Interviewer: The target is the secretion system C-terminal sorting domain-containing protein from a Cytophagales bacterium.

Target sequence: METTAQPPASQISGIEVTNTIESGLRIFPNPAKSLLTINMNIPSISQARISLHDMLGNELELFSENTTGSFDKTFDINSLRSGIYFVRINYNSGKNTIVKKIIVQ

Starting minibinder: DEEIKKLIKELLKFLKENTEDSDYKTLYLVFIVLLEEFPTGEASPDDEFLLEKLYKRVERAKIKDKKDKKFIKDIKKFIKLYKEYVKRKQ

In silico complex, binder last:
């Protein structure tokens, strides 16, 4: 029995979606309760913006500064209701976007 | 397939252009999460369900115009094709 089909998404081009391996991104814990740690390496100095989005479209900005290199910051999220959130990370002056789903308890 | 690839491009363009709307912004984020999973065929049913939940919220909105109706048609078609793709990989 032979299976040779390749995933169609391997042919998607022109869309800047950075995978976690390239950025070295770690977001923990997941689920999160009171603290959220974001660890990654930013390859060149640029505006980096990190925001947390709920299912209703509400946004909380966690970080917005020019930075480069090793990024390791812990954010207090005690004020967040439990639920599904999306961590959006824009860096390289908005040219790179990473979105990860997390659960807050 | 060429059909799903074309549809993905059209959906991304629309969502990127409409991120001032909170519903489309949230849909954009979920769509990005799903696309990161799509190349491997390992997409979580939870992420597919979230996409469905969110587009149905737009569909139920009281103010609808031609662009919103086209988006709903396109996202429904994408979800159908995506479900067929995932089923083949299992």
């Amino acid at each position: 029995m032979e299976t040779t089909a390749q995933p169609p998404a391997s042919q998607i081009s022109g869309i800047e979606v950075t995978n976690t391996i390239e950025s070295g991104l770690r977001i923990f814990p997941n689920p999160a309760k009171s603290l959220l740690t974001i660890n990654m390496n930013i390859p060149s100095i640029s505006q980096a913006r990190i925001s947390l989005h709920d299912m209703l479209g509400n946004e909380l900005e966690l970080f917005s500064e020019n930075t480069t290199g090793s990024f390791d910051k812990t954010f207090d999220i005690n004020s967040l209701r439990s639920g599904i959130y999306f961590v959006r990370i824009n860096y390289n002056s908005g040219k790179n976007t990473i979105v990860k789903k997390i659960i807050v308890q | 397939d060429e059909e799903i690839k074309k549809l993905i491009k059209e959906l991304l363009k629309f969502l990127k252009e409409n991120t001032e709307d909170s519903d489309y912004k949230t849909l954009y984020l979920v769509f990005i999460v799903l696309l990161e999973e799509f190349p491997t065929g390992e997409a979580s049913p939870d992420d597919e369900f979230l996409l469905e939940k969110l587009y149905k919220r737009v569909e139920r909105a009281k103010i609808k115009d031609k662009k919103d109706k086209k988006f709903i048609k396109d996202i429904k078609k994408f979800i159908k094709l995506y479900k067929e793709y995932v089923k083949r990989k299992q």

All structures and outcomes here are computed, not measured, with each swap judged by how a model scores the predicted interface.

What happens in the first trial, with T40E/L50I in the binder?

Designer: Predicted affinity increases, and this becomes the parent, the design that further swaps build on. Ile50, in binder helix 3, rests against target Met55 and Ile84 as leucine did, while loop position 40 has no lasting contact before or after. Elsewhere, binder Lys9 now meets target Ile12, and binder Glu36 hydrogen-bonds to the backbone of target Thr20. Isoleucine may fit its hydrophobic patch better, but neither swap can be credited alone.

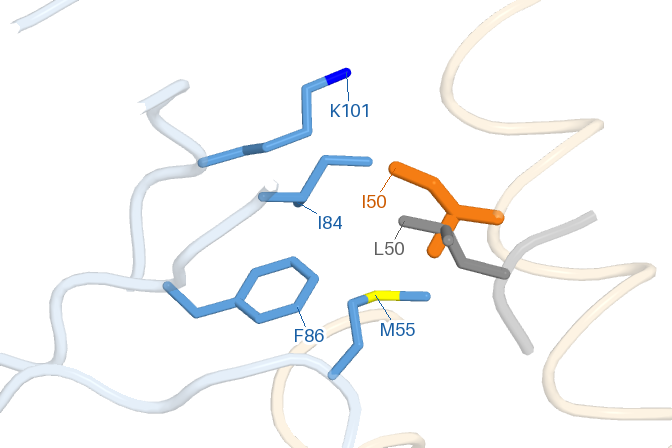
L50I beside target Met55, Ile84 and Phe86, with the old side chain in gray, the new one in orange and target residues in blue. These views use one predicted model apiece and draw its polar contacts as dashes; the description keeps to bonds found in a majority of the models.

Interviewer: What does K16Y/E36N do?

Designer: It is predicted to destabilize the complex severely, leaving no reliable binding pose. In the parent, Lys16 in helix 1 lies against target Ile15, and Glu36 in helix 2 both hydrogen-bonds to target Thr20 and forms a salt bridge with target Lys100. Asparagine is shorter and uncharged, so losing that bridge is a plausible cause, though the bulky tyrosine may contribute.

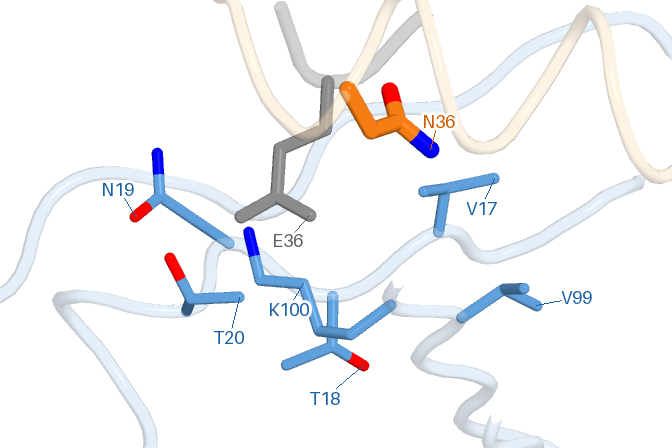
E36N, with the variant laid onto the parent's pose, near target Thr20 and Lys100.

Interviewer: And E40I/I50D?

Designer: Predicted affinity decreases sharply. Binder position 40 still has no regular partner, but Asp50 gives up the packing on target Met55 and Ile84. Nearby, binder Asp47 loses its salt bridge to target Lys101, and binder Leu54 leaves Met55. New contacts from binder Glu48 and Phe49 do not compensate. A carboxylate probably suits this greasy patch poorly.

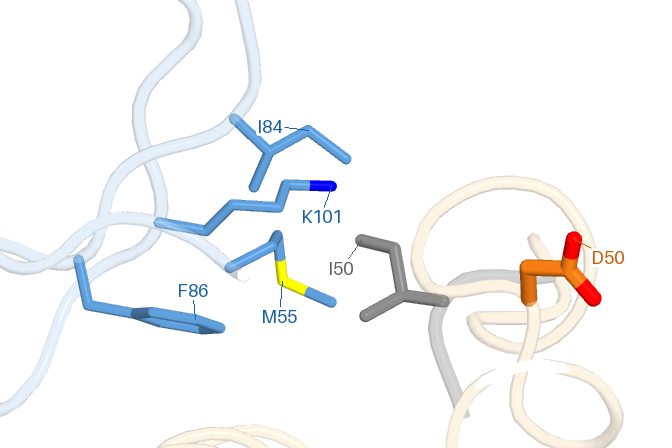
I50D with target Met55, Ile84, Phe86 and Lys101.

Interviewer: How does K9E/E40N compare with the parent?

Designer: It is about level by the score, so the parent stays. Lys9 in binder helix 1 packed against target Ile12, whereas glutamate only grazes target Ser13 and Ile15. Asn40, like the glutamate it replaces, makes no steady contact. Neither of the parent's side chains seems essential.

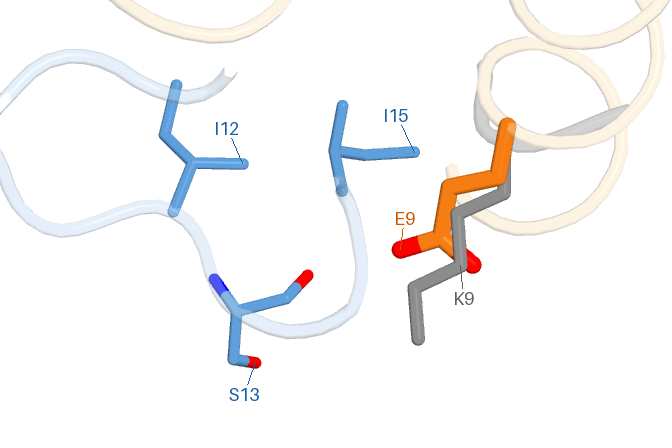
K9E near target Ile12, Ser13 and Ile15.

Interviewer: What about I8L/L29F?

Designer: That pair is predicted to weaken binding greatly. Position 8 in binder helix 1 has no stable contact either way. In helix 2, Phe29 meets the same target residues as leucine did: His53, Phe86, Arg88 and Val99. However, binder Lys9 leaves target Ile12, and binder Glu36 loses its bond to the target's Thr20 backbone. The larger ring may nudge the helix, or Leu8 may alter the binder's own packing.

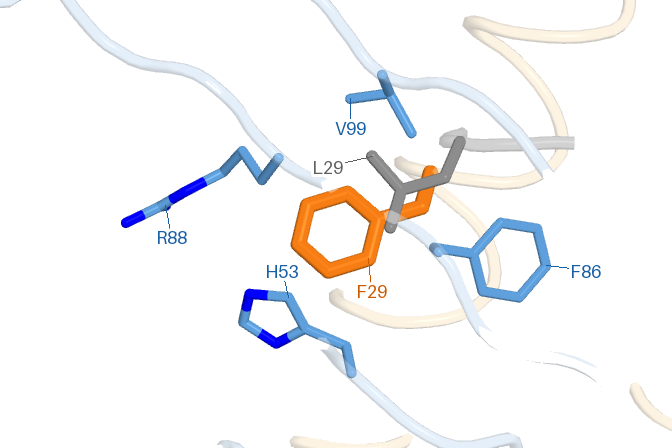
L29F among target His53, Phe86, Arg88 and Val99.

Interviewer: How does the trial of V30H/E36S go?

Designer: The variant is inferior by the score. Both swaps lie in binder helix 2. His30 keeps valine's contact with target Phe86, although it is more polar. Ser36 loses glutamate's hydrogen bonds to target Thr20 and its salt bridge to target Lys100. As with asparagine, a short neutral side chain seems a poor substitute, but again another swap comes with it.

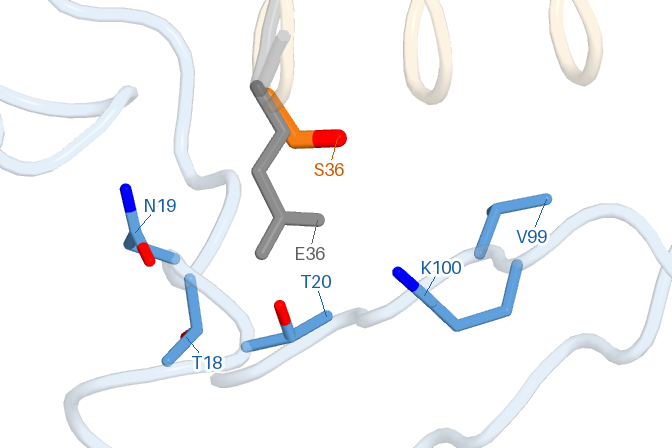
E36S beside target Thr20, Val99 and Lys100.

Interviewer: What comes of K16R/D46E?

Designer: Predicted affinity is essentially unchanged, and neither swap is kept. In binder helix 3, Asp46 only brushed target Lys101, and the longer glutamate forms a salt bridge with it. Meanwhile, binder Arg16 trades packing on target Ile15 for a glancing contact with target Glu16. The gain and loss may cancel, or both may matter little.

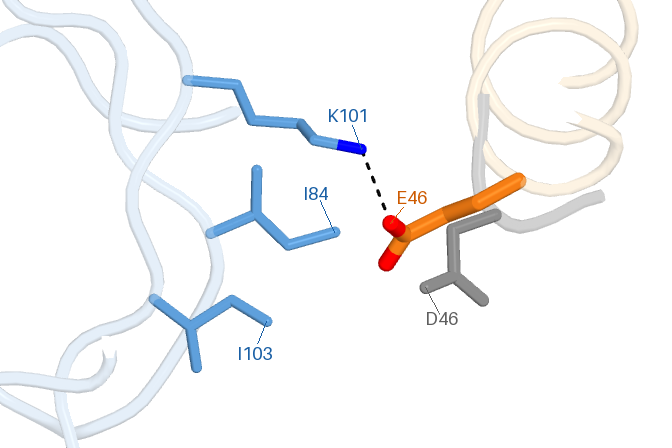
D46E with target Ile84, Lys101 and Ile103.

Interviewer: And Y28R/R57L?

Designer: These swaps are predicted to destabilize the complex. Tyr28 in binder helix 2 lightly touched target Ile15 and Arg88, and arginine holds on to neither. Arg57 in helix 3 hydrogen-bonded to the backbone of target Met55, which a leucine side chain cannot do. That lost bond may be responsible, as may a positive charge placed near the target's Arg88.

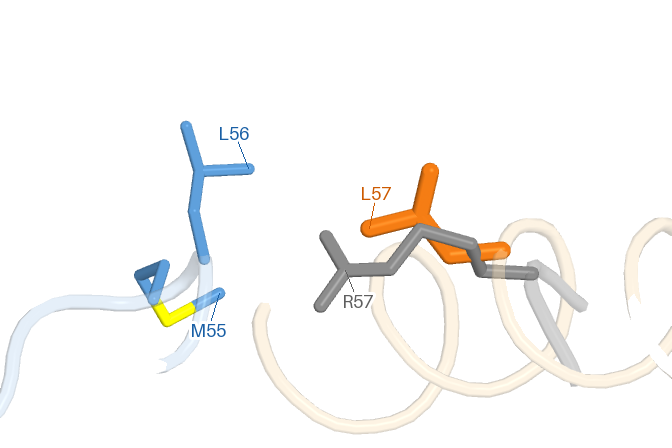
R57L next to target Met55 and Leu56.

Interviewer: What is the result of L12V/L54E?

Designer: It is far inferior to the parent by the score. In binder helix 1, the shorter Val12 loses leucine's contact with target Ile12. In helix 3, Glu54 still lies against target Met55, but sets a charge beside a nonpolar side chain. Binder Ile50 also parts from target Ile84, and binder Arg57 loses its backbone bond, suggesting that helix 3 sits less well.

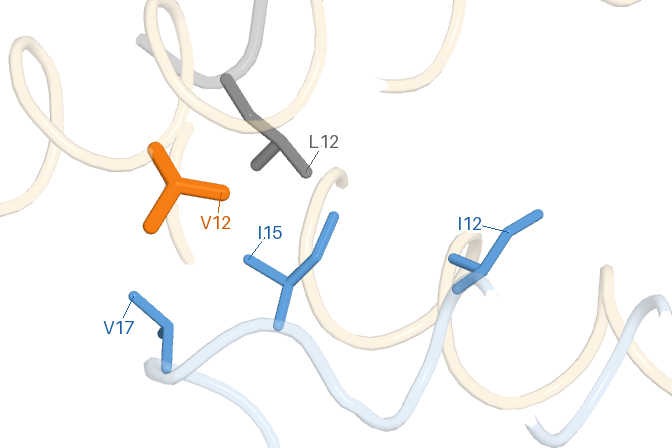
L12V near target Ile12, Ile15 and Val17.

Interviewer: How does S22M/L29S fare?

Designer: Predicted affinity decreases steeply, and the binder cannot be placed with confidence. In the parent's helix 2, Ser22 only skims target Leu56 and Gly57, while Leu29 covers target His53, Phe86, Arg88 and Val99. Serine at 29 is probably too small to engage that strand surface, though an effect of Met22 cannot be excluded.

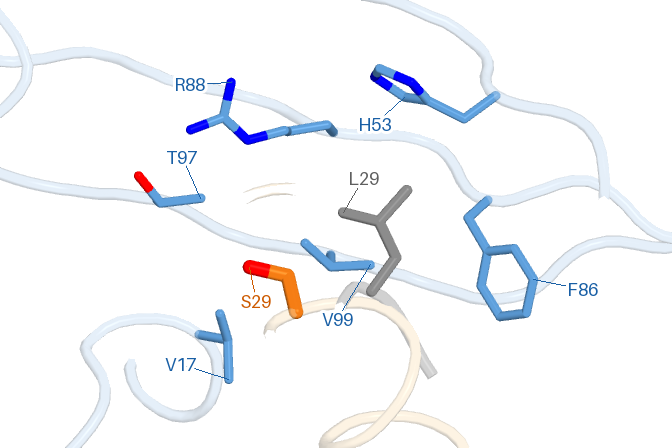
L29S with target His53, Phe86, Arg88 and Val99.

Interviewer: What happens with K16L/Y28H?

Designer: The pair is predicted to weaken binding. Binder Leu16 packs against target Ile15 just as lysine did. Binder His28 still grazes Ile15, losing only tyrosine's faint contact with target Arg88. Such small differences do not explain the result.

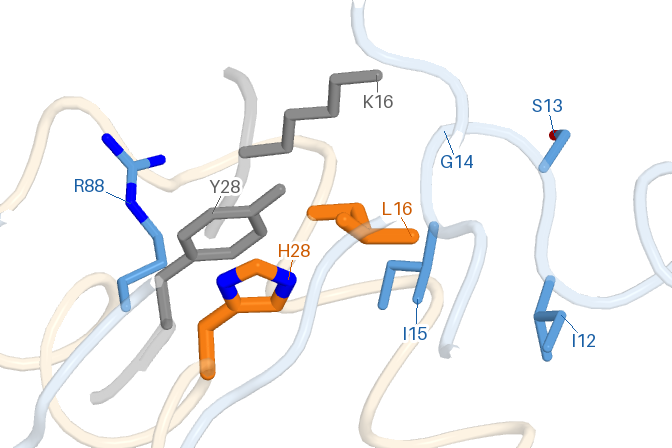
K16L/Y28H near target Gly14, Ile15 and Arg88.

Interviewer: And with S22D/L35W?

Designer: The score shows no real difference, so the parent is retained. Binder Asp22 remains at the fringe of target Leu56 and Gly57. Further along helix 2, Trp35 exchanges leucine's contact with target Ile12 for target Ala9 and Val17. One hydrophobic contact apparently serves about as well as the other.

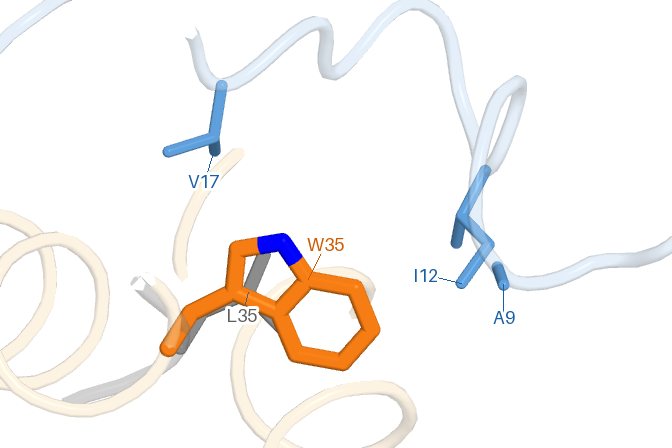
L35W beside target Ala9, Ile12 and Val17.

Interviewer: What does L29N/V33Y do?

Designer: It is predicted to strengthen binding, and both swaps pass into the new parent. Binder Asn29 replaces leucine's packing with hydrogen bonds to target His53 and Arg88. One turn along helix 2, valine touched target Val99 and Lys100, and Tyr33 extends that to target Phe86 and Lys101. Binder Glu37 also gains a salt bridge to Lys100, while binder Ile32 and Ile50 reach target Thr97 and Phe86, respectively. The amide plausibly suits its polar partners while the ring covers more of the strands, but their contributions are not separated.

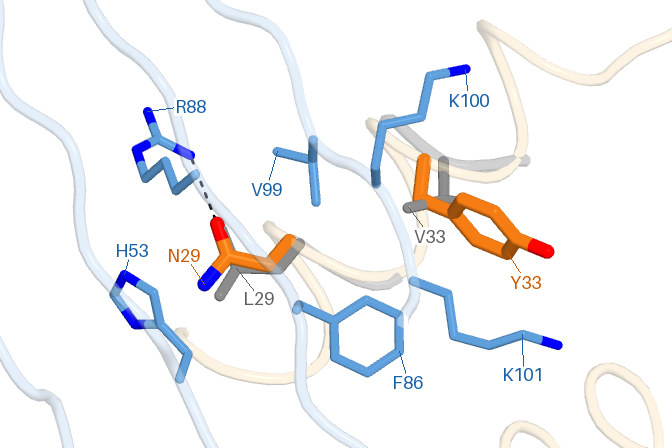
L29N/V33Y against target His53, Phe86, Arg88, Val99, Lys100 and Lys101.

Interviewer: How does P39L/D46S compare with that parent?

Designer: It is much inferior by the score. Binder loop position 39 has no steady contact as either residue, and Ser46 brushes target Lys101 as aspartate did. Yet the whole binder shifts: its Lys16 and Thr19 meet target Thr97 and Arg88, while its Ile32 leaves Thr97 and its Leu54 leaves target Met55. Proline's rigidity or aspartate's charge may help set the pose, though the local contacts cannot say.

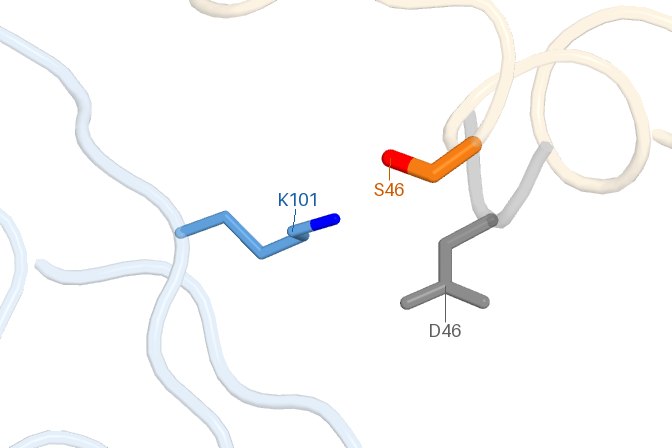
D46S beside target Lys101.

Interviewer: What about Y33A/S44E?

Designer: There is a large decrease in predicted affinity. Binder Ala33 keeps only target Val99, giving up Phe86, Lys100 and Lys101. The bridge from binder Glu37 to Lys100 also goes, along with binder Ile50's contact with Phe86. Glu44, in a binder loop, turns serine's slight contact with Lys101 into a salt bridge, which apparently cannot make up for the missing ring.

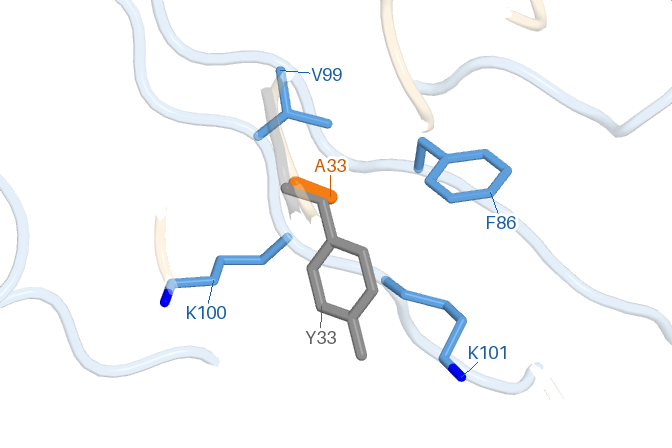
Y33A with target Phe86, Val99, Lys100 and Lys101.

Interviewer: How does the trial of D47K/R57Q turn out?

Designer: It is predicted to destabilize the complex heavily, and no trustworthy pose emerges. In the parent's helix 3, Asp47 pairs with target Lys101 and Arg57 bonds to the backbone of target Met55. Lysine at 47 would turn attraction into repulsion, and the shorter glutamine might not reach the backbone. Either could contribute.

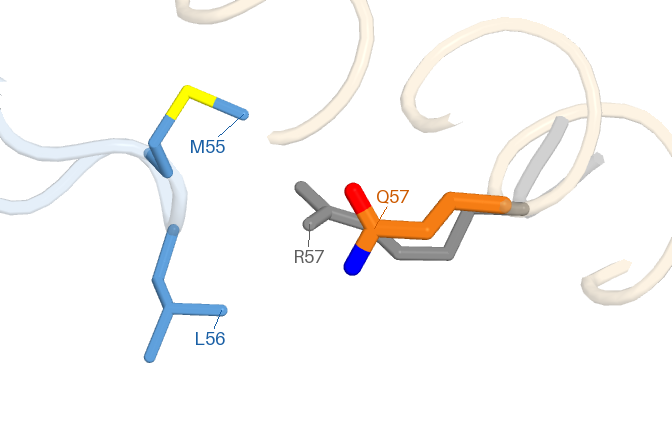
R57Q, with the variant laid onto the parent's pose, near target Met55 and Leu56.

Interviewer: And T26I/Y33A?

Designer: This pair is predicted to weaken binding substantially. Thr26 in binder helix 2 touched target Met55 and hydrogen-bonded to the backbone of target Gly57. Isoleucine loses that bond but packs more widely, against target His53, Asp54, Met55 and Phe86. Binder Ala33 again holds only target Val99. Both trials containing Y33A fall far behind, which points to the tyrosine, although neither isolates it.

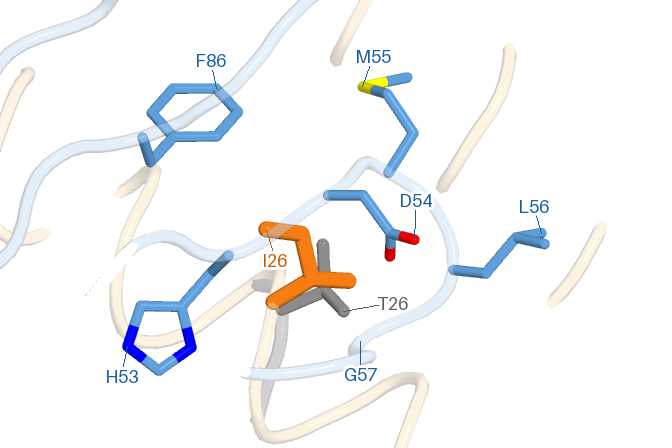
T26I among target His53, Asp54, Met55, Gly57 and Phe86.

Interviewer: What comes of I32L/L54R?

Designer: Predicted affinity decreases drastically, with no dependable placement of the binder. The parent's Ile32, in helix 2, sits against target Val17, Thr97 and Val99, and its Leu54 rests on target Met55. Arginine, like glutamate earlier, brings a charge to that hydrophobic contact and is the likelier cause, but leucine's different branching at 32 may matter too.

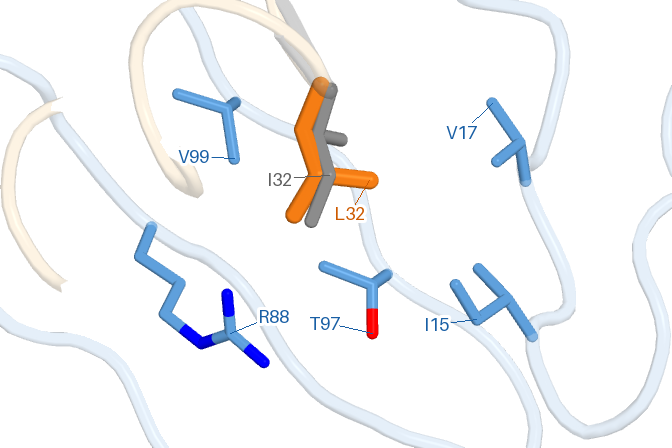
I32L near target Val17, Thr97 and Val99.

Interviewer: Which design is best overall?

Designer: The one carrying L29N/V33Y/T40E/L50I. It is far superior to the start by the score, and its interface is predicted with confidence.

Its sequence: DEEIKKLIKELLKFLKENTEDSDYKTLYNVFIYLLEEFPEGEASPDDEFILEKLYKRVERAKIKDKKDKKFIKDIKKFIKLYKEYVKRKQ

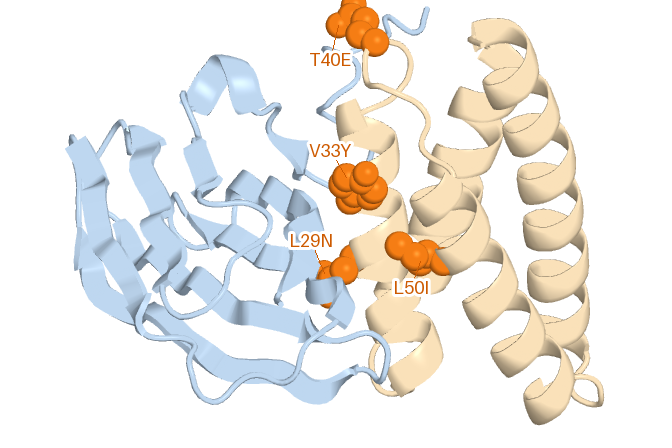
The whole final complex, with the target in pale blue, the binder in pale orange and side chains that differ from the start as orange spheres.

Interviewer: So what does this target want from a binder?

Designer: The predictions favor a hydrophobic center on binder helices 2 and 3. A large aromatic at 33 spans target Phe86 and Val99 through Lys101, flanked by aliphatic residues at 30 and 32. Isoleucine at 50 and leucine at 54 cover the patch around target Met55.

Around that center, they favor polar side chains matched to their partners. Asparagine at 29, in company with Tyr33, bonds to target His53 and Arg88. Binder Thr26 and Arg57 bond to the backbone of the target's Met55 to Gly57 loop. Acidic residues at binder 36, 37 and 47 meet target Lys100 and Lys101.

Because the swaps come in pairs, lessons about single positions are inferences. Still, the predictions argue against charges at binder 50 or 54, alanine at 33, serine or phenylalanine at 29, short neutral residues at 36, a positive charge at 47, and replacing Arg57. Positions 9, 35 and 40 look more tolerant, and an extra salt bridge at the rim seems no substitute for packing at the center.